Client: The target is 5-carboxymethyl-2-hydroxymuconate delta isomerase from Aliicoccus persicus.
Target sequence: MPHLYIEYTDNLDIDITRLLSVSQKALLEFPDIIPVGGLRIRAVKHTDYIIADGQANDGFVHLILKLGAGRTDQVKDEITQHLFDAVSNALDEIFDSQSIALSLELHEFTHPTLKRNNIHARFKK
Starting nanobody: QVQLVESGGGLVQAGGSLRLSCAASGFTISKNYMAWYRQAPGKEREWVAAIGGRSGFTKYADSVKGRFTISRDNAKNTVYLQMNSLKPEDTAVYYCYVVLGRRYWGQGTQVTVSA

In silico complex, binder last:
Amino acid sequence: MPHLYIEYTDNLDIDITRLLSVSQKALLEFPDIIPVGGLRIRAVKHTDYIIADGQANDGFVHLILKLGAGRTDQVKDEITQHLFDAVSNALDEIFDSQSIALSLELHEFTHPTLKRNNIHARFKK
Amino acid sequence: QVQLVESGGGLVQAGGSLRLSCAASGFTISKNYMAWYRQAPGKEREWVAAIGGRSGFTKYADSVKGRFTISRDNAKNTVYLQMNSLKPEDTAVYYCYVVLGRRYWGQGTQVTVSA
Repeated sequence: MPHLYIEYTDNLDIDITRLLSVSQKALLEFPDIIPVGGLRIRAVKHTDYIIADGQANDGFVHLILKLGAGRTDQVKDEITQHLFDAVSNALDEIFDSQSIALSLELHEFTHPTLKRNNIHARFKK
Repeated sequence: QVQLVESGGGLVQAGGSLRLSCAASGFTISKNYMAWYRQAPGKEREWVAAIGGRSGFTKYADSVKGRFTISRDNAKNTVYLQMNSLKPEDTAVYYCYVVLGRRYWGQGTQVTVSA
């Protein structure tokens, strides 16, 4: 069950709609891992934060990808590296003009998930 | 046009070394995750090694760890696979790989390791 959380600071000049679209496209390139009807991406803008020593106008973008367990390390590395590259490439202009940290972490569900999802029906043919 | 062109394969005796090259065009290797795969006769294509685009992080299949090294030259837009201590079981066609909207494969380069 793929969930992506994009957390970012409000001091970055980010086109968040574009970042959501870039992330969606990157993840959907892995259909064996990411069923389209199960993918949920959201962004959370932070207005209260402190970064590093608090003395500059630093910002961050932090990605949390949550997947079901059971994939090999190679598969996990490929999808996380690809997502990181896609988001990083989309942020090139921000990295050129602002002080920013980008990070990504992968979490696997360690206990079975419960699901009821009729979105899948739109993609069965 | 995305293209991947492998070279550097050949015949080598067991214990020998080869360096494979993957010349990339149509995209920037330092911005994209890339990998080497191989396929022996009658077997499925298997992953060998990978290098992260932005991160540069390298990873290897257990069967080649310590013997193979993936690297790149960003100025030449080329990824390398240094293969040392080669064994007959390393005999395969070696493919370069990238995901950019879809999966791209090179034509492959043959590596043959004689006993």
Every structure and every effect on binding discussed here is computed from models; none has been tested in the lab.

Client: Numbering runs sequentially along each chain. The first round changes three binder residues in the starting design: N32Y in CDR1, R54F in CDR2 and R102G in CDR3. N32 only brushes the target's D85. R54 lies against F84, D85, S88 and N89, hydrogen-bonds to N89, pairs its charge with D92, and bonds to D85 through its backbone. R102 has no steady contact. After these mutations, is binding to the target going down?

Consultant: No, it is predicted to go up instead. F54 keeps the contact with F84, D85, S88 and N89 and the backbone bond to D85, but gives up the links to N89 and D92. Y32 grazes D85 and N89, G102 gains a backbone hydrogen bond to E29, and V99 gains one to H82. An aromatic ring probably suits the surface around F84, though the three mutations can't be credited separately. All three go into the template.

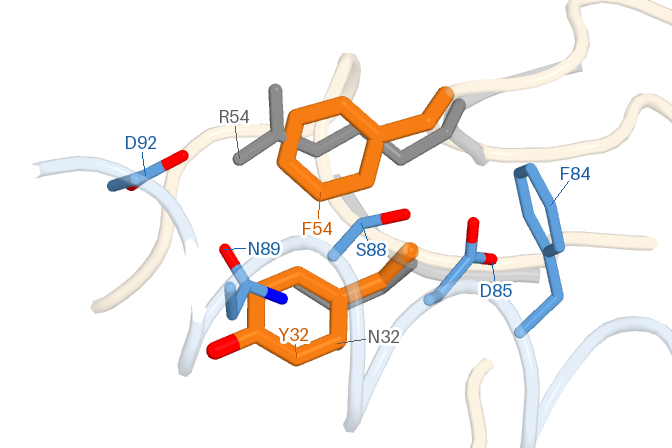
R54F and N32Y near the target's F84, D85, S88, N89 and D92, with old side chains in gray, new ones in orange and target residues in blue. The close-ups each come from a single predicted structure, whose polar contacts are dashed; a bond that most other predictions lack is treated as absent in the text.

Client: Next come three CDR3 mutations together: Y97I, G101N and G102D. In the template, Y97 packs against the target's E78 and hydrogen-bonds to it, while G101 and G102 each make a backbone hydrogen bond to E29. I'm worried this set might wreck binding. Should I be?

Consultant: Yes, binding is predicted to worsen greatly. The model finds no dependable placement for this variant, so there are no new contacts to read. One plausible factor is charge: D102 would put an acid close to the target's E29, also an acid. Isoleucine also can't replace the tyrosine's side-chain hydrogen bond, and the round doesn't separate the three. The template stays as it was.

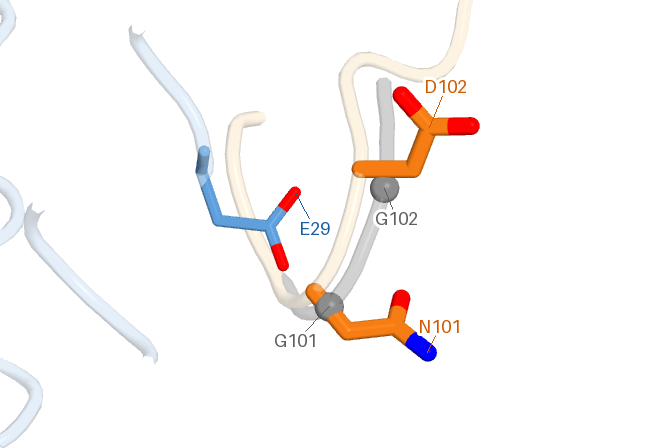
G102D and G101N beside the target's E29.

Client: Now a single mutation in CDR2, G53T. G53 has no side chain, and its backbone hydrogen-bonds to the target's D85. Up, down, or flat: binding after G53T?

Consultant: Down, and by a wide margin in the prediction. The variant's pose can't be trusted, so what T53 would touch is unknown. The likely problem is size: threonine brings a branched side chain to a spot where glycine had none. The template keeps G53.

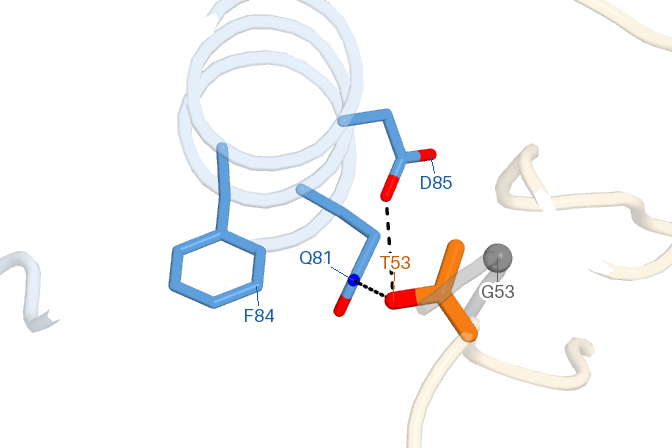
G53T near the target's Q81, F84 and D85.

Client: Same position, different residue: G53E. The template still has the glycine there, with its backbone bond to D85. How is binding affected by G53E?

Consultant: Negatively, and the predicted drop is again large. No reliable contacts emerge for E53. Glutamate is bulky like threonine, and it also carries a negative charge toward the target's D85, so repulsion may add to the crowding. G53 is retained.

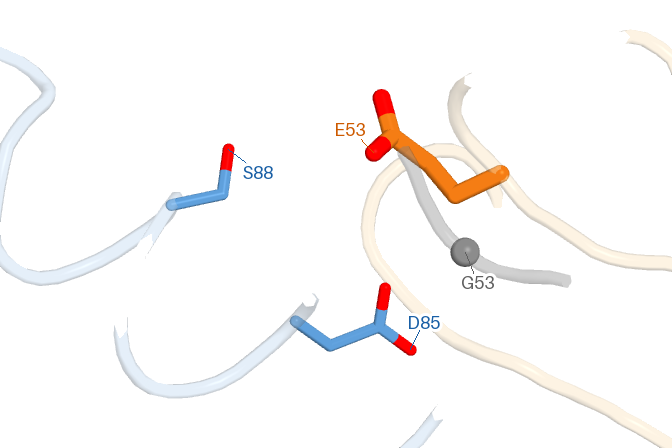
G53E near the target's D85 and S88.

Client: Further along CDR2, F57 does little more than graze the target's Q81. If F57S were made, would binding to the target suffer?

Consultant: No, binding is predicted to improve. S57 forms a hydrogen bond with Q81, where the phenylalanine had only a glancing contact. A small polar side chain is probably a better partner for the polar glutamine than a large greasy ring. With no other change in this round, the gain belongs to F57S, and it joins the template.

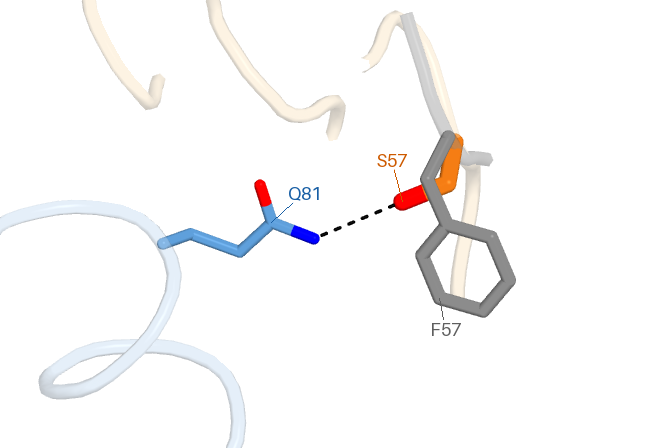
F57S beside the target's Q81.

Client: G52, also in CDR2, sits lightly near the target's Q81 and D85. Its neighbors S55 and S57 both hydrogen-bond to Q81. True or false: the G52A variant would outperform the template in binding the target.

Consultant: False, it is predicted to underperform badly. A52 does press against Q81, but the hydrogen bonds from S55 and S57 to that same residue both disappear. Even one added methyl group seems to be too much here, trading two polar contacts for one greasy one. The glycine stays.

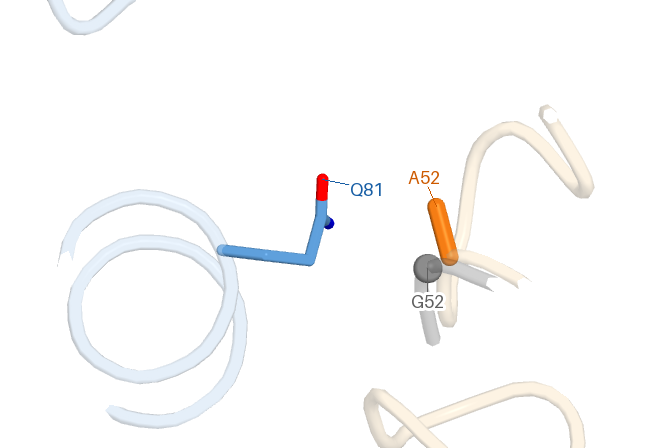
G52A beside the target's Q81.

Client: This round pairs S55F in CDR2 with R103P in CDR3. S55 hydrogen-bonds to the target's Q81, and the side chain of R103 hydrogen-bonds to the backbone of E29. After both mutations, is binding going down?

Consultant: Yes, the prediction is that it goes down sharply. The modeled complex is too uncertain to show what F55 or P103 would do. Neither new side chain can form a hydrogen bond, so both of those polar links would be expected to go. Which loss matters more can't be told from the pair. Both mutations are dropped.

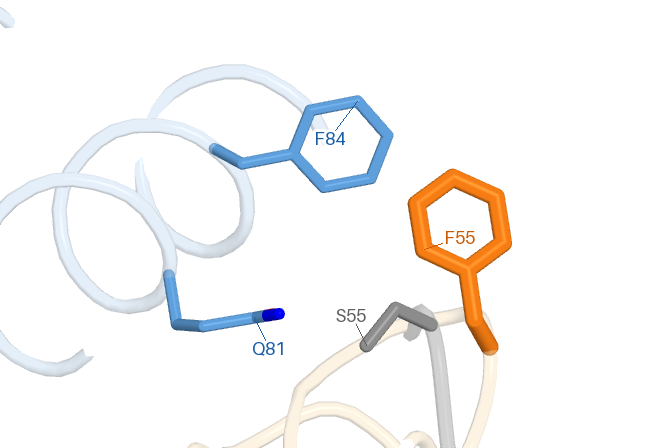
S55F near the target's Q81 and F84, with the variant laid onto the earlier design's pose.

Client: Two conservative swaps now: I29V in CDR1 and V99L in CDR3. I29 has no steady contact with the target. V99 packs against H82 and makes a backbone hydrogen bond to it. I'm worried the pair might wreck binding. Should I be?

Consultant: No, it is predicted to enhance it. L99 now packs on F30, E78 and H82, a wider patch than valine covered, while V29 still touches nothing steadily. There are costs: the backbone bond from position 99 to H82 is gone, as are Y37's hydrogen bond to Q74 and G101's backbone bond to E29. Leucine's larger greasy side chain may make up for them, though I29V was changed at the same time. Both mutations are carried forward.

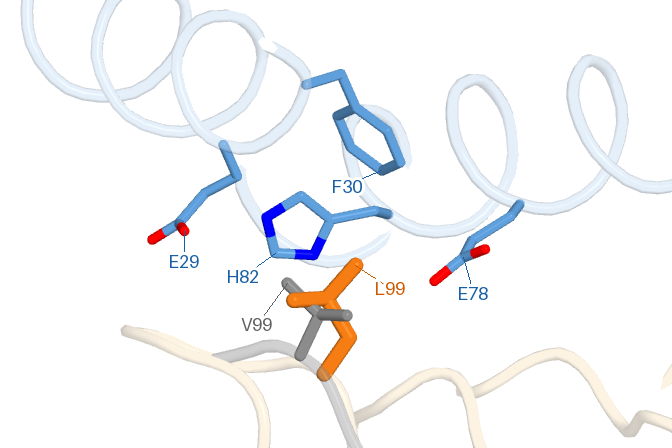
V99L near the target's E29, F30, E78 and H82.

Client: Three CDR2 mutations together: G53V, S55V and K59N. G53 makes its backbone bond to the target's D85, S55 hydrogen-bonds to Q81, and K59 packs on D77. Up, down, or flat: binding after this round?

Consultant: Down, with a large predicted loss. The new residues have no trustworthy positions at the interface. Valine adds bulk at 53, as threonine and glutamate did, and at 55 it can't supply a side-chain hydrogen bond for Q81. The share due to K59N remains unknown. The template is unchanged.

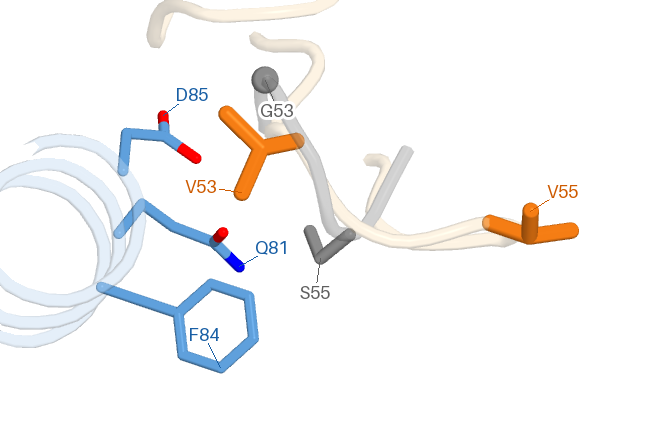
G53V and S55V near the target's Q81, F84 and D85, with the variant laid onto the earlier design's pose.

Client: Now G52N in CDR2 with R103V in CDR3. G52 lies lightly by the target's Q81 and D85. R103 both hydrogen-bonds to the backbone of E29 and forms a salt bridge with that residue. How is binding affected?

Consultant: Negatively, and strongly so by the prediction. No firm contacts can be assigned to N52 or V103. Valine has no charge to offer the acidic E29, and asparagine is larger than the alanine that already fared poorly at 52. Either could be responsible. G52 and R103 both stay.

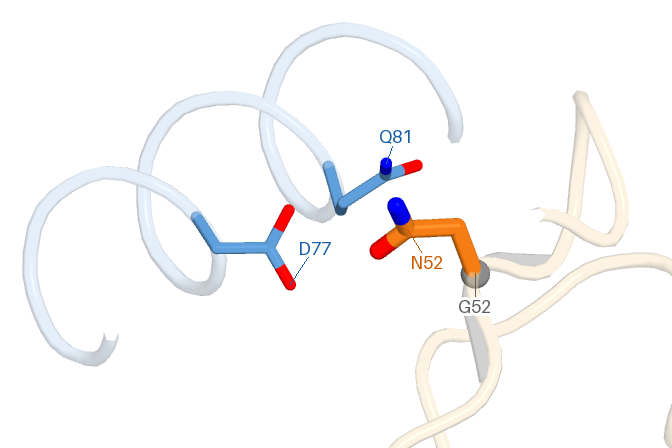
G52N near the target's D77 and Q81, with the variant laid onto the earlier design's pose.

Client: The same two positions return with a third: G52R, S55N and R103T. In the template, G52 sits close to Q81 and D85, S55 hydrogen-bonds to Q81, and R103 holds E29 by charge and hydrogen bond. If these were made, would binding to the target suffer?

Consultant: Yes, binding is predicted to suffer heavily. The variant's placement on the target is unresolved. Arginine is a very large replacement for G52, and threonine, being uncharged, can't keep the salt bridge to E29. Asparagine at 55 is polar like serine but bigger, and its own effect is hidden among the three. None is adopted.

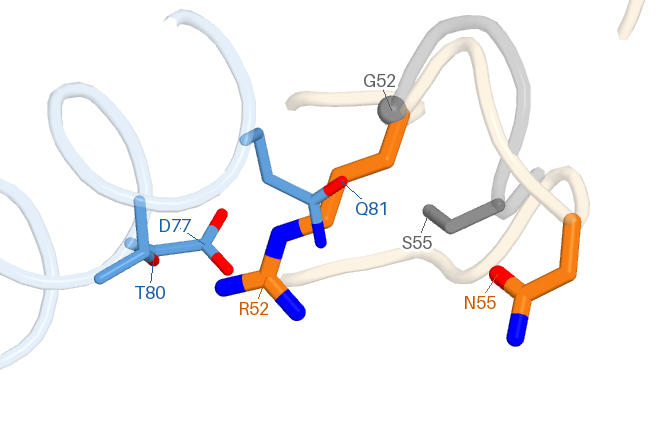
G52R and S55N near the target's D77, T80 and Q81, with the variant laid onto the earlier design's pose.

Client: F54T in CDR2 comes with L99F in CDR3. F54 packs on the target's F84, D85, S88 and N89, with a backbone bond to D85. L99 packs on F30, E78 and H82. True or false: this variant would outperform the template in binding the target.

Consultant: False, it is predicted to underperform by a lot. T54 keeps the backbone bond and adds side-chain hydrogen bonds to D85 and S88, but loses touch with F84 and N89. F99 still packs on F30 and H82, though not E78. Elsewhere, K59 gains a salt bridge with D77, S55 packs on F84 and G101 regains its backbone bond to E29, while G53's bond to D85 and R103's to the backbone of E29 are lost. Threonine's smaller surface may be part of the cause, but the pair leaves that open. The template holds.

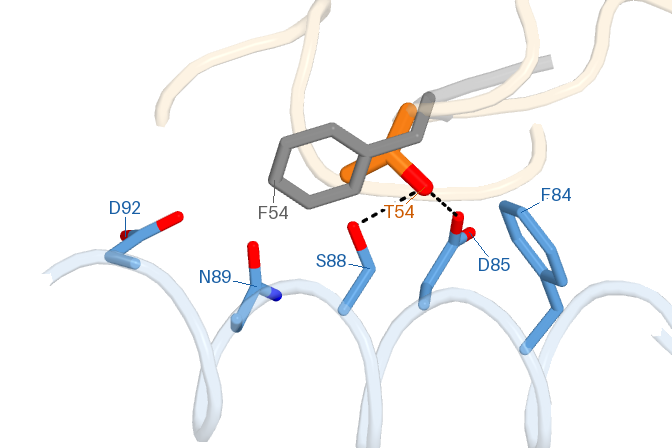
F54T near the target's F84, D85, S88, N89 and D92.

Client: F54R puts back the arginine of the starting design, and S57N comes with it. F54 packs on F84, D85, S88 and N89 and bonds to D85 through its backbone; S57 hydrogen-bonds to Q81. After these mutations, is binding to the target going down?

Consultant: Yes, it is predicted to go down, though less drastically than in most losing rounds. R54 recovers its hydrogen bond to N89 and salt bridge with D92, and still packs on F84, D85 and S88. Y37 also regains its bond to Q74. N57, however, only skims Q81, without the serine's hydrogen bond. The added charge pairing evidently doesn't pay for whatever is lost, and the pair doesn't show which mutation costs more. F54 and S57 remain.

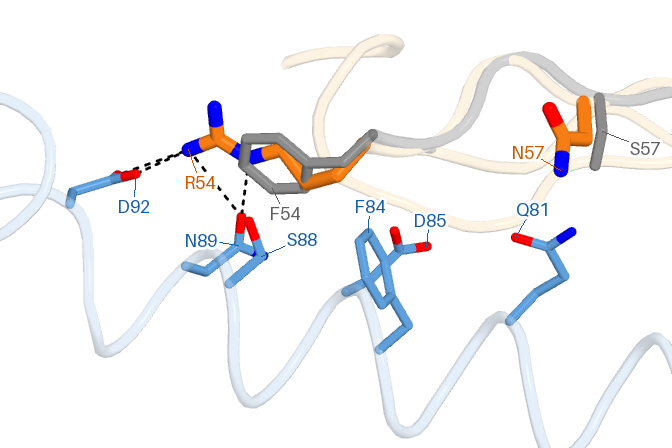
F54R and S57N near the target's Q81, F84, D85, S88, N89 and D92.

Client: One mutation in each CDR: Y33A, G53W and L99V. Y33 packs on the target's E78 and Q81 and makes a backbone bond to D85. G53 also bonds to D85 through its backbone, and L99 packs on F30, E78 and H82. I'm worried this might wreck binding. Should I be?

Consultant: Yes, binding is predicted to worsen severely. No usable picture of the new contacts comes out. Alanine is far too small to replace the tyrosine's packing, and tryptophan is the largest side chain that could be put at 53. Those two look more disruptive than L99V, but that is inference, not something the round isolates. The template is kept.

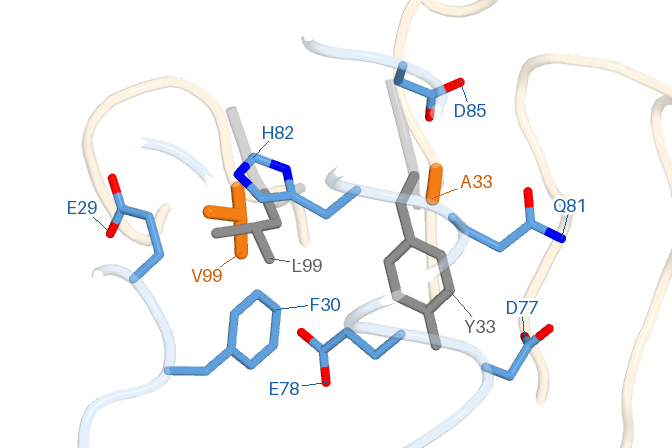
L99V and Y33A near the target's E29, F30, D77, E78, Q81, H82 and D85, with the variant laid onto the earlier design's pose.

Client: K31I and Y32S in CDR1 join F54Y in CDR2. K31 packs on the target's N89, bonds to it through its backbone and forms a salt bridge with D92. Y32 grazes D85 and N89, and F54 has its usual packing and backbone bond. Up, down, or flat: binding after this round?

Consultant: Down, with another large predicted loss. Y54 keeps all of F54's contacts and adds hydrogen bonds to N89 and D92, yet I31 now merely grazes D85 and N89, and S32 only D85. Y37 regains its bond to Q74, while S57 loses its bond to Q81. Losing the lysine's positive charge opposite D92 is a likely contributor. Whether F54Y would help by itself isn't known. None of the three is kept.

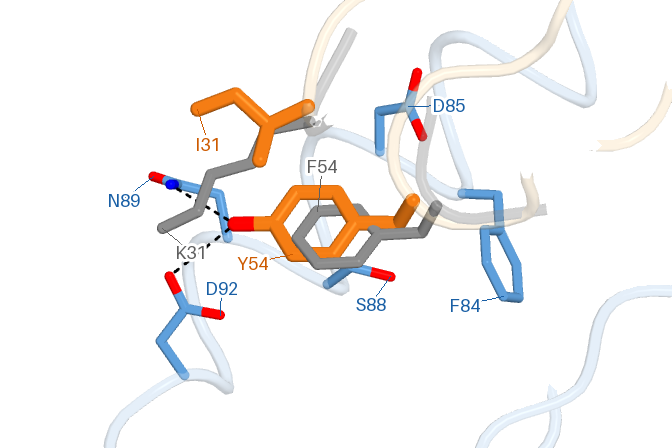
F54Y and K31I near the target's F84, D85, S88, N89 and D92.

Client: Last, G53H in CDR2 with L99S and L100Q in CDR3. G53 makes its backbone bond to the target's D85, L99 packs on F30, E78 and H82, and L100 sits lightly by E29 and H82. How is binding affected?

Consultant: Negatively, with a steep predicted fall. The model gives no dependable contacts for the variant. Histidine adds bulk at 53, and serine is too small and polar to replace leucine's greasy packing. The effect of L100Q can't be separated out. The template stands.

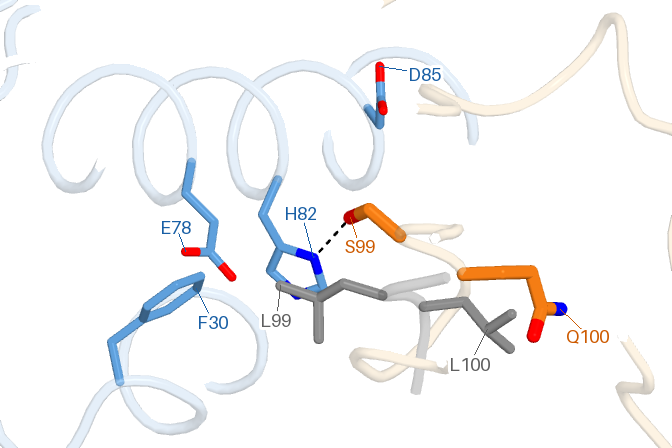
L99S and L100Q near the target's F30, E78, H82 and D85.

Client: So which design ends up on top, and how does it differ from the start?

Consultant: The best is the template left after I29V and V99L, which also carries N32Y, R54F, R102G and F57S. It is predicted to bind far better than the starting design.
Final nanobody: QVQLVESGGGLVQAGGSLRLSCAASGFTVSKYYMAWYRQAPGKEREWVAAIGGFSGSTKYADSVKGRFTISRDNAKNTVYLQMNSLKPEDTAVYYCYVLLGGRYWGQGTQVTVSA

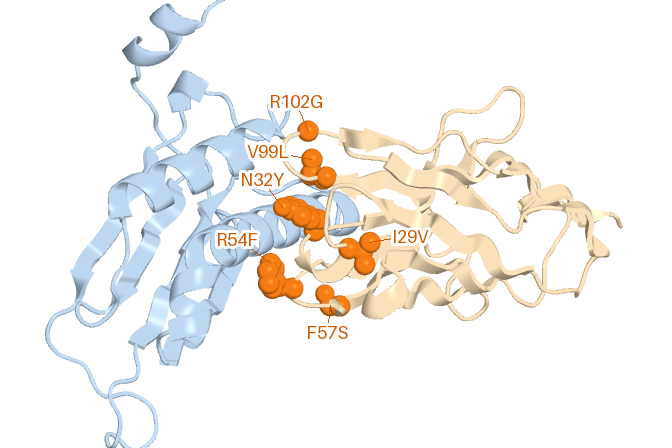
The whole final complex, with the target in pale blue, the binder in pale orange and the side chains that differ from the start as orange spheres.

Client: What does this target want from a binder?

Consultant: The predictions favor leaving G52 and G53 as glycines. G52A, G53T and G53E each failed alone, and every larger residue tried at either position failed in company. Next to them, small polar serines suit Q81: F57S helped by itself, while the case for S55 rests on combined rounds.

At 54, a large aromatic side chain against F84, D85, S88 and N89 looks best. Arginine can reach D92, but the predictions don't favor it there, with the caution that 54 never changed alone. At 99, they lean toward leucine, packed on F30, E78 and H82; valine, phenylalanine and serine all appeared in losing combinations.

The target's surface is rich in acids, so positive charge is worth keeping where it pairs: K31 with D92, R103 with E29, and probably K59 near D77. Y33 and Y97 appear to need their tyrosines, for packing on E78 and, from Y97, a hydrogen bond to it. These also rest on combined rounds.

What to avoid is bulk at the two glycines, new acids facing E29 or D85, and swapping a working polar or charged contact for a side chain that can't make one.